Antibody Fv mutants against a DUF5753 domain-containing protein

The target, a DUF5753 domain-containing protein from Actinomycetes: MTTQPVHDGGALIPRPEKTFPALRAALAQVAPSRLAEMTTERDTVFTMATQSNSFGPIAMFQLKWATVIEIERFPDVARRLRAAEYAAQTLDHEDPAWRAAMDDIRQIMDGARAQVAGG

The starting antibody Fv: VH: EVQLVQSGAEVKKPGSSVKVSCKASGGTFSNSLISWVRQAPGQGLEWMGGIFPAFDLTNYAQKFQGRVTITADESTSTAYMELSSLRSEDTAVYYCARLLFDGDLTISWGQGTLVTVSS VL: NFMLTQPHSVSESPGKTVTISCTRSSGSIGSDPVYWYQQRPGSAPTTVIYRGSNRPSGVPDRFSGSIDSSSNSASLTISGLKTEDEADYYCQSHEFSFVSWVFGGGTKLTVL

The site is largely helical, with hydrophobic target residues Val45, Met48, Pro57, Met60, Phe61 and Leu63 alongside charged Glu41 and Lys64. CDR-H2 covers much of it, helped by CDR-H1, CDR-H3 and CDR-L3, while target Arg106 and Arg113 form hydrogen bonds with the heavy chain. Numbering is sequential along each chain. All structures and outcomes here are computed predictions, and none is measured.

Suppose heavy-chain A54S and F55K are present. In CDR-H2, Ala54 grazes target Glu41 and Met48, while Phe55 lies against Glu41, Val45, Phe61 and Lys64, its backbone hydrogen-bonded to that lysine. Would this mutant be a poorer binder? Yes, it is predicted to be poorer than the start, and it has no reliable pose. A charge beside hydrophobic residues may be costly, though the two mutations cannot be separated.

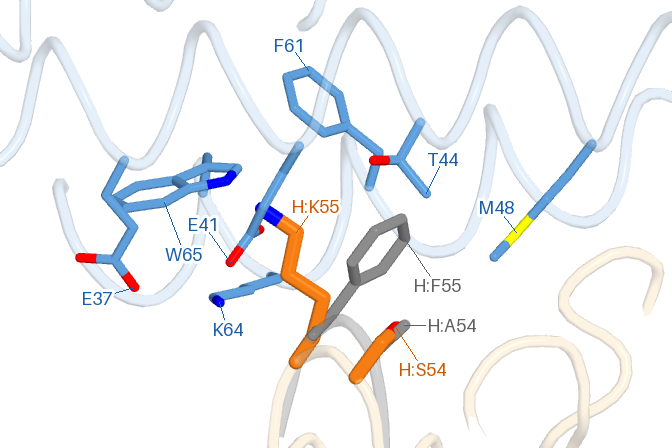
Heavy-chain A54S and F55K on the earlier pose near target Glu41, Phe61 and Lys64, with old side chains gray, new ones orange and target residues blue. These views use one predicted model apiece and draw its polar contacts as dashes; the description keeps to bonds found in a majority of the models.

Is binding lost with light-chain F96H, which replaces a CDR-L3 ring that only brushes target Ala117? Yes, predicted binding declines, and the mutant's placement is uncertain. So faint a contact does not explain the loss, but the more polar histidine might alter the loop.

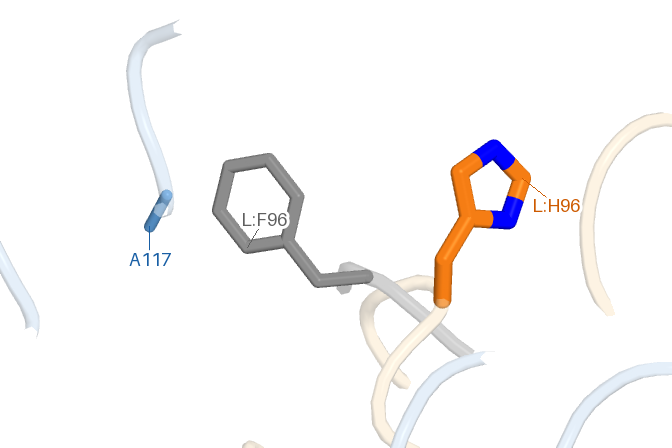
Light-chain F96H on the earlier pose, beside target Ala117.

Heavy-chain Asp102 in CDR-H3 lightly touches target Gln51 and Ser52, and light-chain Ser97 in CDR-L3 skims target Gly56, Ala59 and Met60. Does heavy-chain D102E with light-chain S97M strengthen or weaken the complex? It weakens the modelled complex, leaving no dependable pose. Both side chains grow, so either might crowd its surroundings.

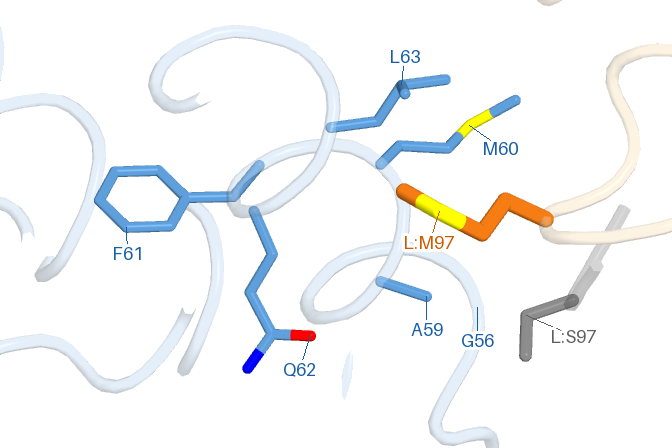
Light-chain S97M with target Gly56, Ala59, Met60 and Leu63.

Briefly, what do heavy-chain N59Q and D102Q do to binding, given that Asn59 in CDR-H2 just reaches target Arg113 and Asp102 just reaches target Gln51 and Ser52? They are predicted to impair it, and the new contacts are uncertain. Added length or the lost negative charge could matter, but the sparse original contacts do not say which.

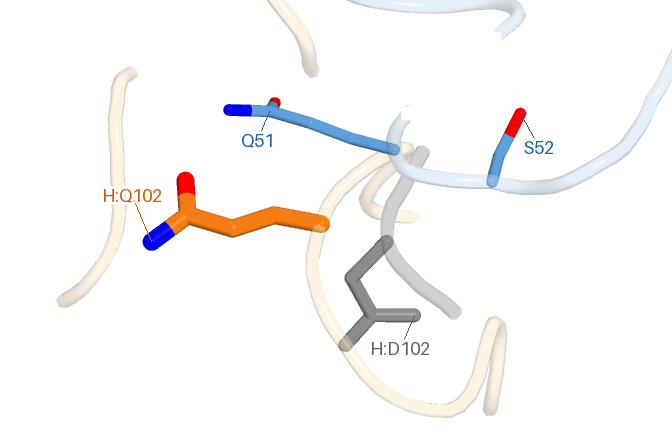
Heavy-chain D102Q on the earlier pose, near target Gln51 and Ser52.

Light-chain Phe98 in CDR-L3 rests on target Gly56. Is the F98L mutant worth pursuing for binding? No, it is expected to bind worse, and it cannot be placed with confidence. Glycine leaves the helix backbone exposed, and a flat ring probably covers that surface better than a branched leucine.

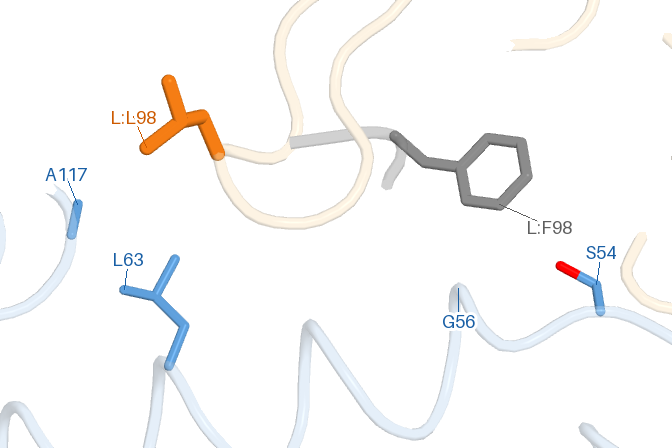
Light-chain F98L on the earlier pose, near target Ser54, Gly56 and Leu63.

Suppose CDR-H3 carries heavy-chain F101T and G103S. Phe101 sits against target Pro57 and Met60, and Gly103 shares a backbone-to-backbone hydrogen bond with target Gln51. Would the antibody become a poorer binder? Yes, the prediction is for a poorer one, with no clear pose. Threonine offers less hydrophobic surface and serine restricts the backbone more than glycine, so either could be responsible.

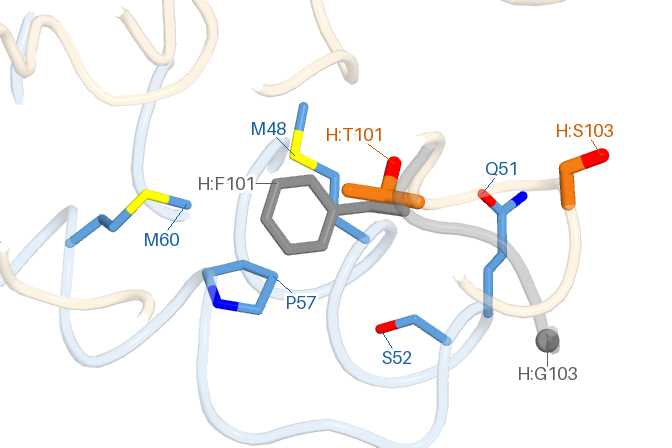
Heavy-chain F101T and G103S on the earlier pose, near target Gln51, Pro57 and Met60.

The backbone of heavy-chain Thr58 in CDR-H2 hydrogen-bonds to target Arg113, while heavy-chain Asp102 grazes target Gln51 and Ser52. Is binding lost with T58Y and D102Q? Yes, computed binding declines, and no trustworthy pose emerges. A backbone bond needs no particular side chain, so tyrosine's bulk or the loss of aspartate may be the cause.

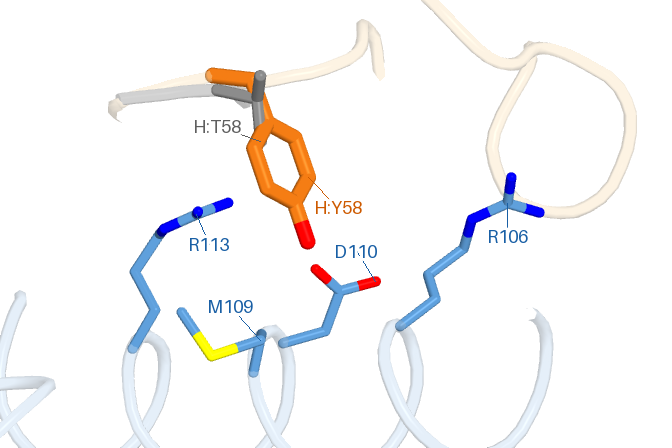
Heavy-chain T58Y with target Arg106, Asp110 and Arg113.

Does heavy-chain D102E alone, lengthening the aspartate beside target Gln51 and Ser52, strengthen or weaken the complex? It is predicted to weaken it, so the start remains the best design so far. The mutant's pose is unresolved. Since the charge is unchanged, aspartate's shortness may matter, which would also fit the paired mutants with glutamate or glutamine here.

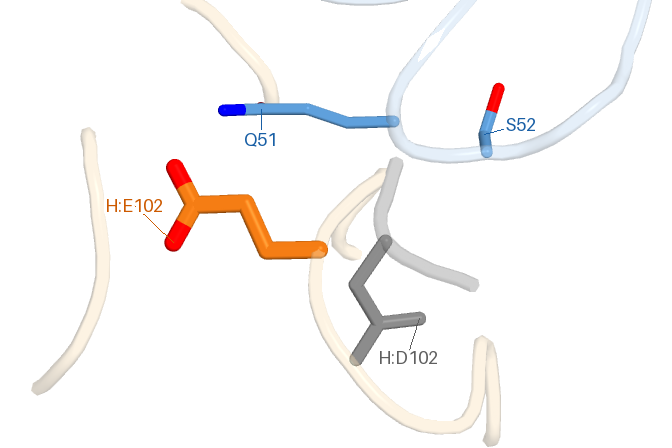
Heavy-chain D102E on the earlier pose, near target Gln51 and Ser52.

Heavy-chain Leu57 in CDR-H2 presses against target Met60 and Lys64, and light-chain Val99 in CDR-L3 against target Leu63. In brief, how do heavy-chain L57M and light-chain V99L affect binding? They improve predicted binding, and both are carried forward in the best design so far. Met57 keeps the old contacts and adds target Leu63, while Leu99 only brushes target Met60. Elsewhere, heavy-chain Leu105 leaves target Ser54. Methionine's flexible reach may suit this patch, but neither mutation can take the credit alone.

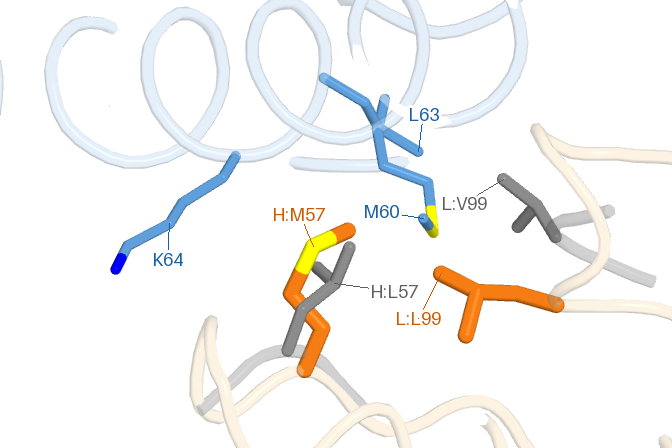
Heavy-chain L57M and light-chain V99L with target Met60, Leu63 and Lys64.

On this new background, is light-chain F98L, which removes the ring lying on target Gly56, worth pursuing? No, it is predicted to bind worse than the best design so far. The antibody docks differently, with Leu98 against target Thr50. A loss on both backgrounds suggests that the ring helps to seat CDR-L3.

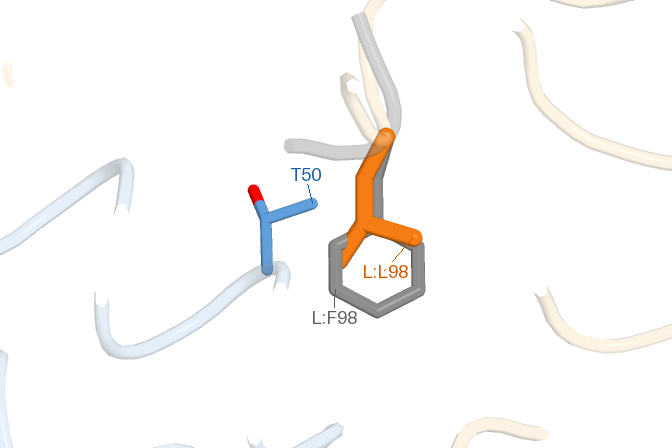
Light-chain F98L beside target Thr50, with the old binder laid onto the new pose.

Suppose heavy-chain F52R and light-chain S97D are present. Phe52 in CDR-H2 covers target Met48 and Met60, and Ser97 now sits against target Ala59 and Met60. Would this be a poorer binder? Yes, as modelled. In a different pose, heavy-chain Arg52 meets the target's Phe55 and hydrogen-bonds to its Gln62. Light-chain Asp97 contacts target Thr19 and Phe20, with hydrogen bonds to Gln62 and the Phe20 backbone. Charged groups probably suit the original nonpolar patch badly, and the new bonds do not appear to compensate.

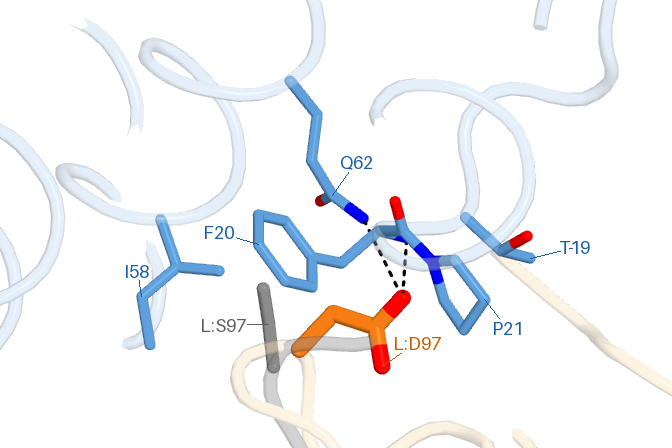
Light-chain S97D near target Thr19, Phe20 and Gln62, with the old binder laid onto the new pose.

Is binding lost with heavy-chain L105T, at a CDR-H3 leucine that now leans on target Ser52? Yes, it is expected to decline. Thr105 makes no lasting contact with the target, and the pose changes. The shorter, more polar side chain may fail to reach the target or to support the loop.

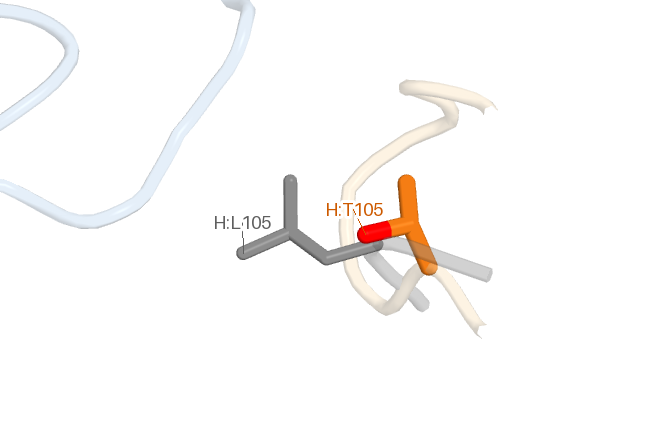
Heavy-chain L105T, with the old binder laid onto the new pose and no target residue near enough to draw.

Light-chain Phe96 now has no consistent target contact, and light-chain Leu99 skims target Met60. Do F96M and L99Y together strengthen or weaken the complex? They greatly weaken it in the prediction, and no reliable pose is found. Tyrosine may be too bulky beside Met60, or Phe96 may brace CDR-L3, but the contacts cannot settle this.

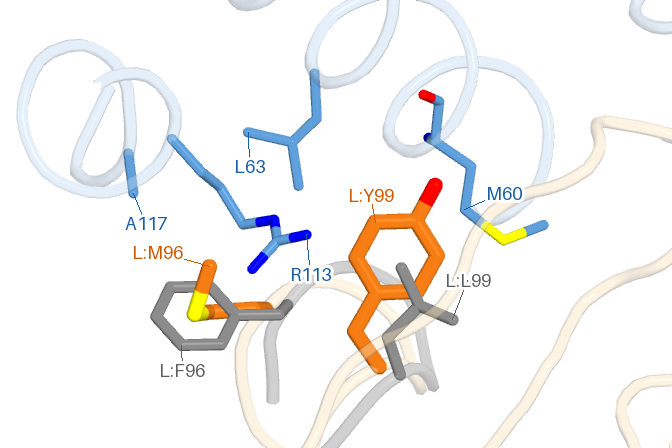
Light-chain F96M and L99Y on the earlier pose, near target Met60, Leu63 and Ala117.

Briefly, what does heavy-chain F52R do by itself, replacing the ring against target Met48 and Met60? It severely impairs predicted binding and leaves the placement uncertain. Methionines pack well against aromatic rings, whereas arginine would probably have to shed water there without gaining a charged partner.

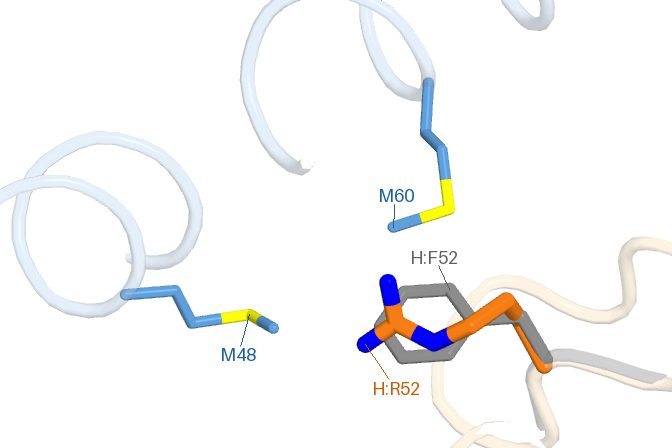
Heavy-chain F52R on the earlier pose, near target Met48 and Met60.

Light-chain Ser97 contacts target Ala59 and Met60, and its neighbor Phe98 covers target Gly56. Is the mutant with S97P and F98G worth pursuing? No, it is predicted to bind far worse, with no dependable pose. Proline constrains the backbone while glycine loosens it and removes the ring, so both loop shape and packing may suffer.

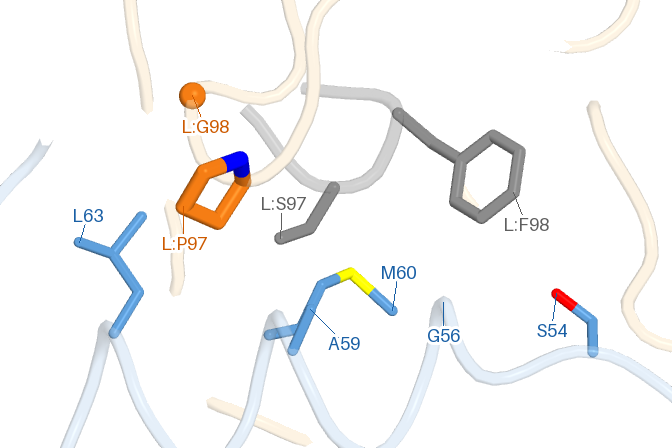
Light-chain S97P and F98G on the earlier pose, near target Gly56, Ala59 and Met60.

Suppose heavy-chain F55L is present. Phe55 currently lies against target Glu41, Val45, Met60, Phe61 and Lys64, and its backbone hydrogen-bonds to Lys64. Would the antibody become a poorer binder? No, it is predicted to be a far better one, and this mutant becomes the best design so far. Leu55 stops packing against Lys64 but keeps the hydrogen bond and the other contacts, and light-chain Leu99 now settles onto target Met60. A smaller side chain that is still hydrophobic may let the antibody seat more closely, which also fits the poorer result for the pair containing lysine here.

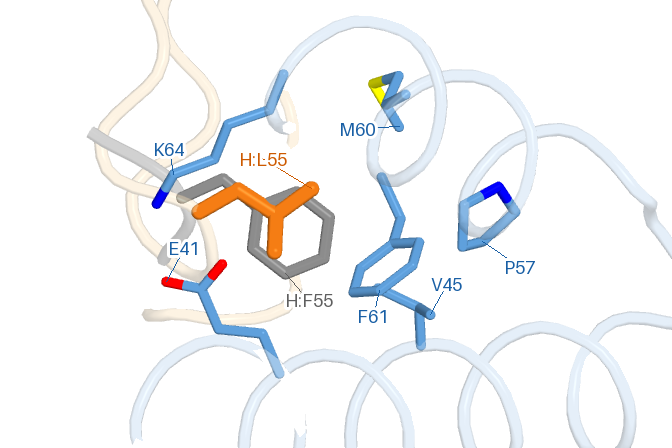
Heavy-chain F55L with target Glu41, Val45, Met60, Phe61 and Lys64.

Is binding lost with light-chain L99P, at the leucine now resting on target Met60? Yes, predicted binding falls sharply. Pro99 has no stable target contact and the pose shifts. Heavy-chain Asn31, Met57 and Tyr60 also lose their packing against target Met48, Lys64 and Arg106, respectively. Proline probably reshapes CDR-L3 as well as removing a hydrophobic contact, with effects across the interface.

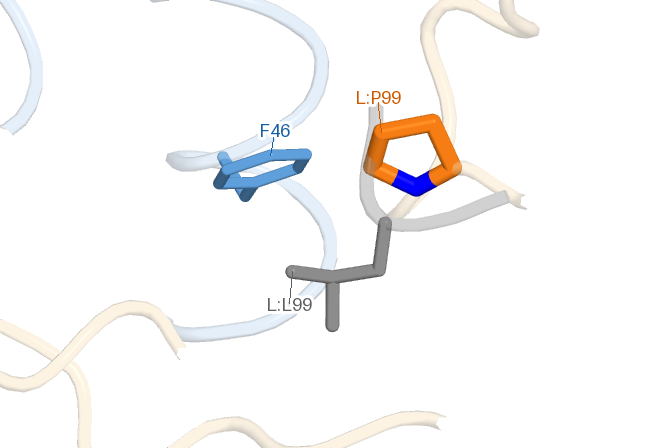
Light-chain L99P near target Phe46, with the old binder laid onto the new pose.

The best design overall carries heavy-chain F55L and L57M and light-chain V99L, has a confidently modelled interface, and is predicted to bind far better than the start: VH: EVQLVQSGAEVKKPGSSVKVSCKASGGTFSNSLISWVRQAPGQGLEWMGGIFPALDMTNYAQKFQGRVTITADESTSTAYMELSSLRSEDTAVYYCARLLFDGDLTISWGQGTLVTVSS VL: NFMLTQPHSVSESPGKTVTISCTRSSGSIGSDPVYWYQQRPGSAPTTVIYRGSNRPSGVPDRFSGSIDSSSNSASLTISGLKTEDEADYYCQSHEFSFLSWVFGGGTKLTVL

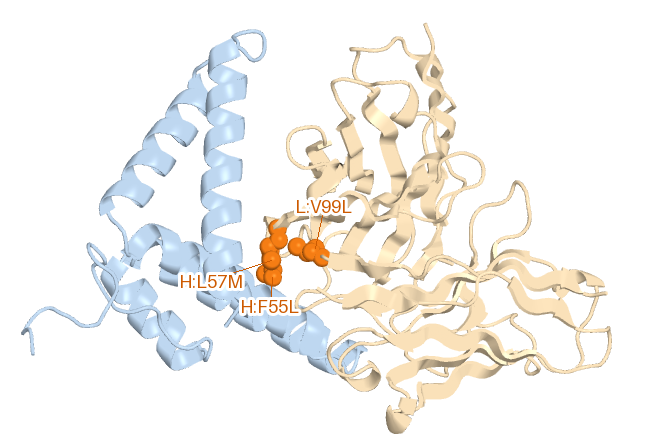
The whole final complex, with the target pale blue, the binder pale orange and side chains that differ from the start as orange spheres.

The predictions favor a hydrophobic cluster around target Met60, made by heavy-chain Leu33, Phe52, Leu55, Met57 and Phe101 with light-chain Phe98 and Leu99. Single mutations support aromatic rings at heavy-chain 52 and light-chain 98, leucine at heavy-chain 55 and 105, and the short aspartate at heavy-chain 102. Heavy-chain Met57 and light-chain Leu99 are favored over the starting residues as a pair, and the case for heavy-chain Phe101 rests on its contacts and a double mutant. Around this core, heavy-chain Thr58 and Asn59 hydrogen-bond to target Arg113, the heavy-chain Val68 backbone to target Arg106, and light-chain Arg51 to the backbone of target Ser52 and Asn53.

The predictions disfavor charge against the methionine patch, proline at light-chain 99 and histidine at light-chain 96, a position that matters despite making little contact. They favor hydrophobic side chains sized to fit each position, even where that means a smaller one, with polar contacts kept at the rim.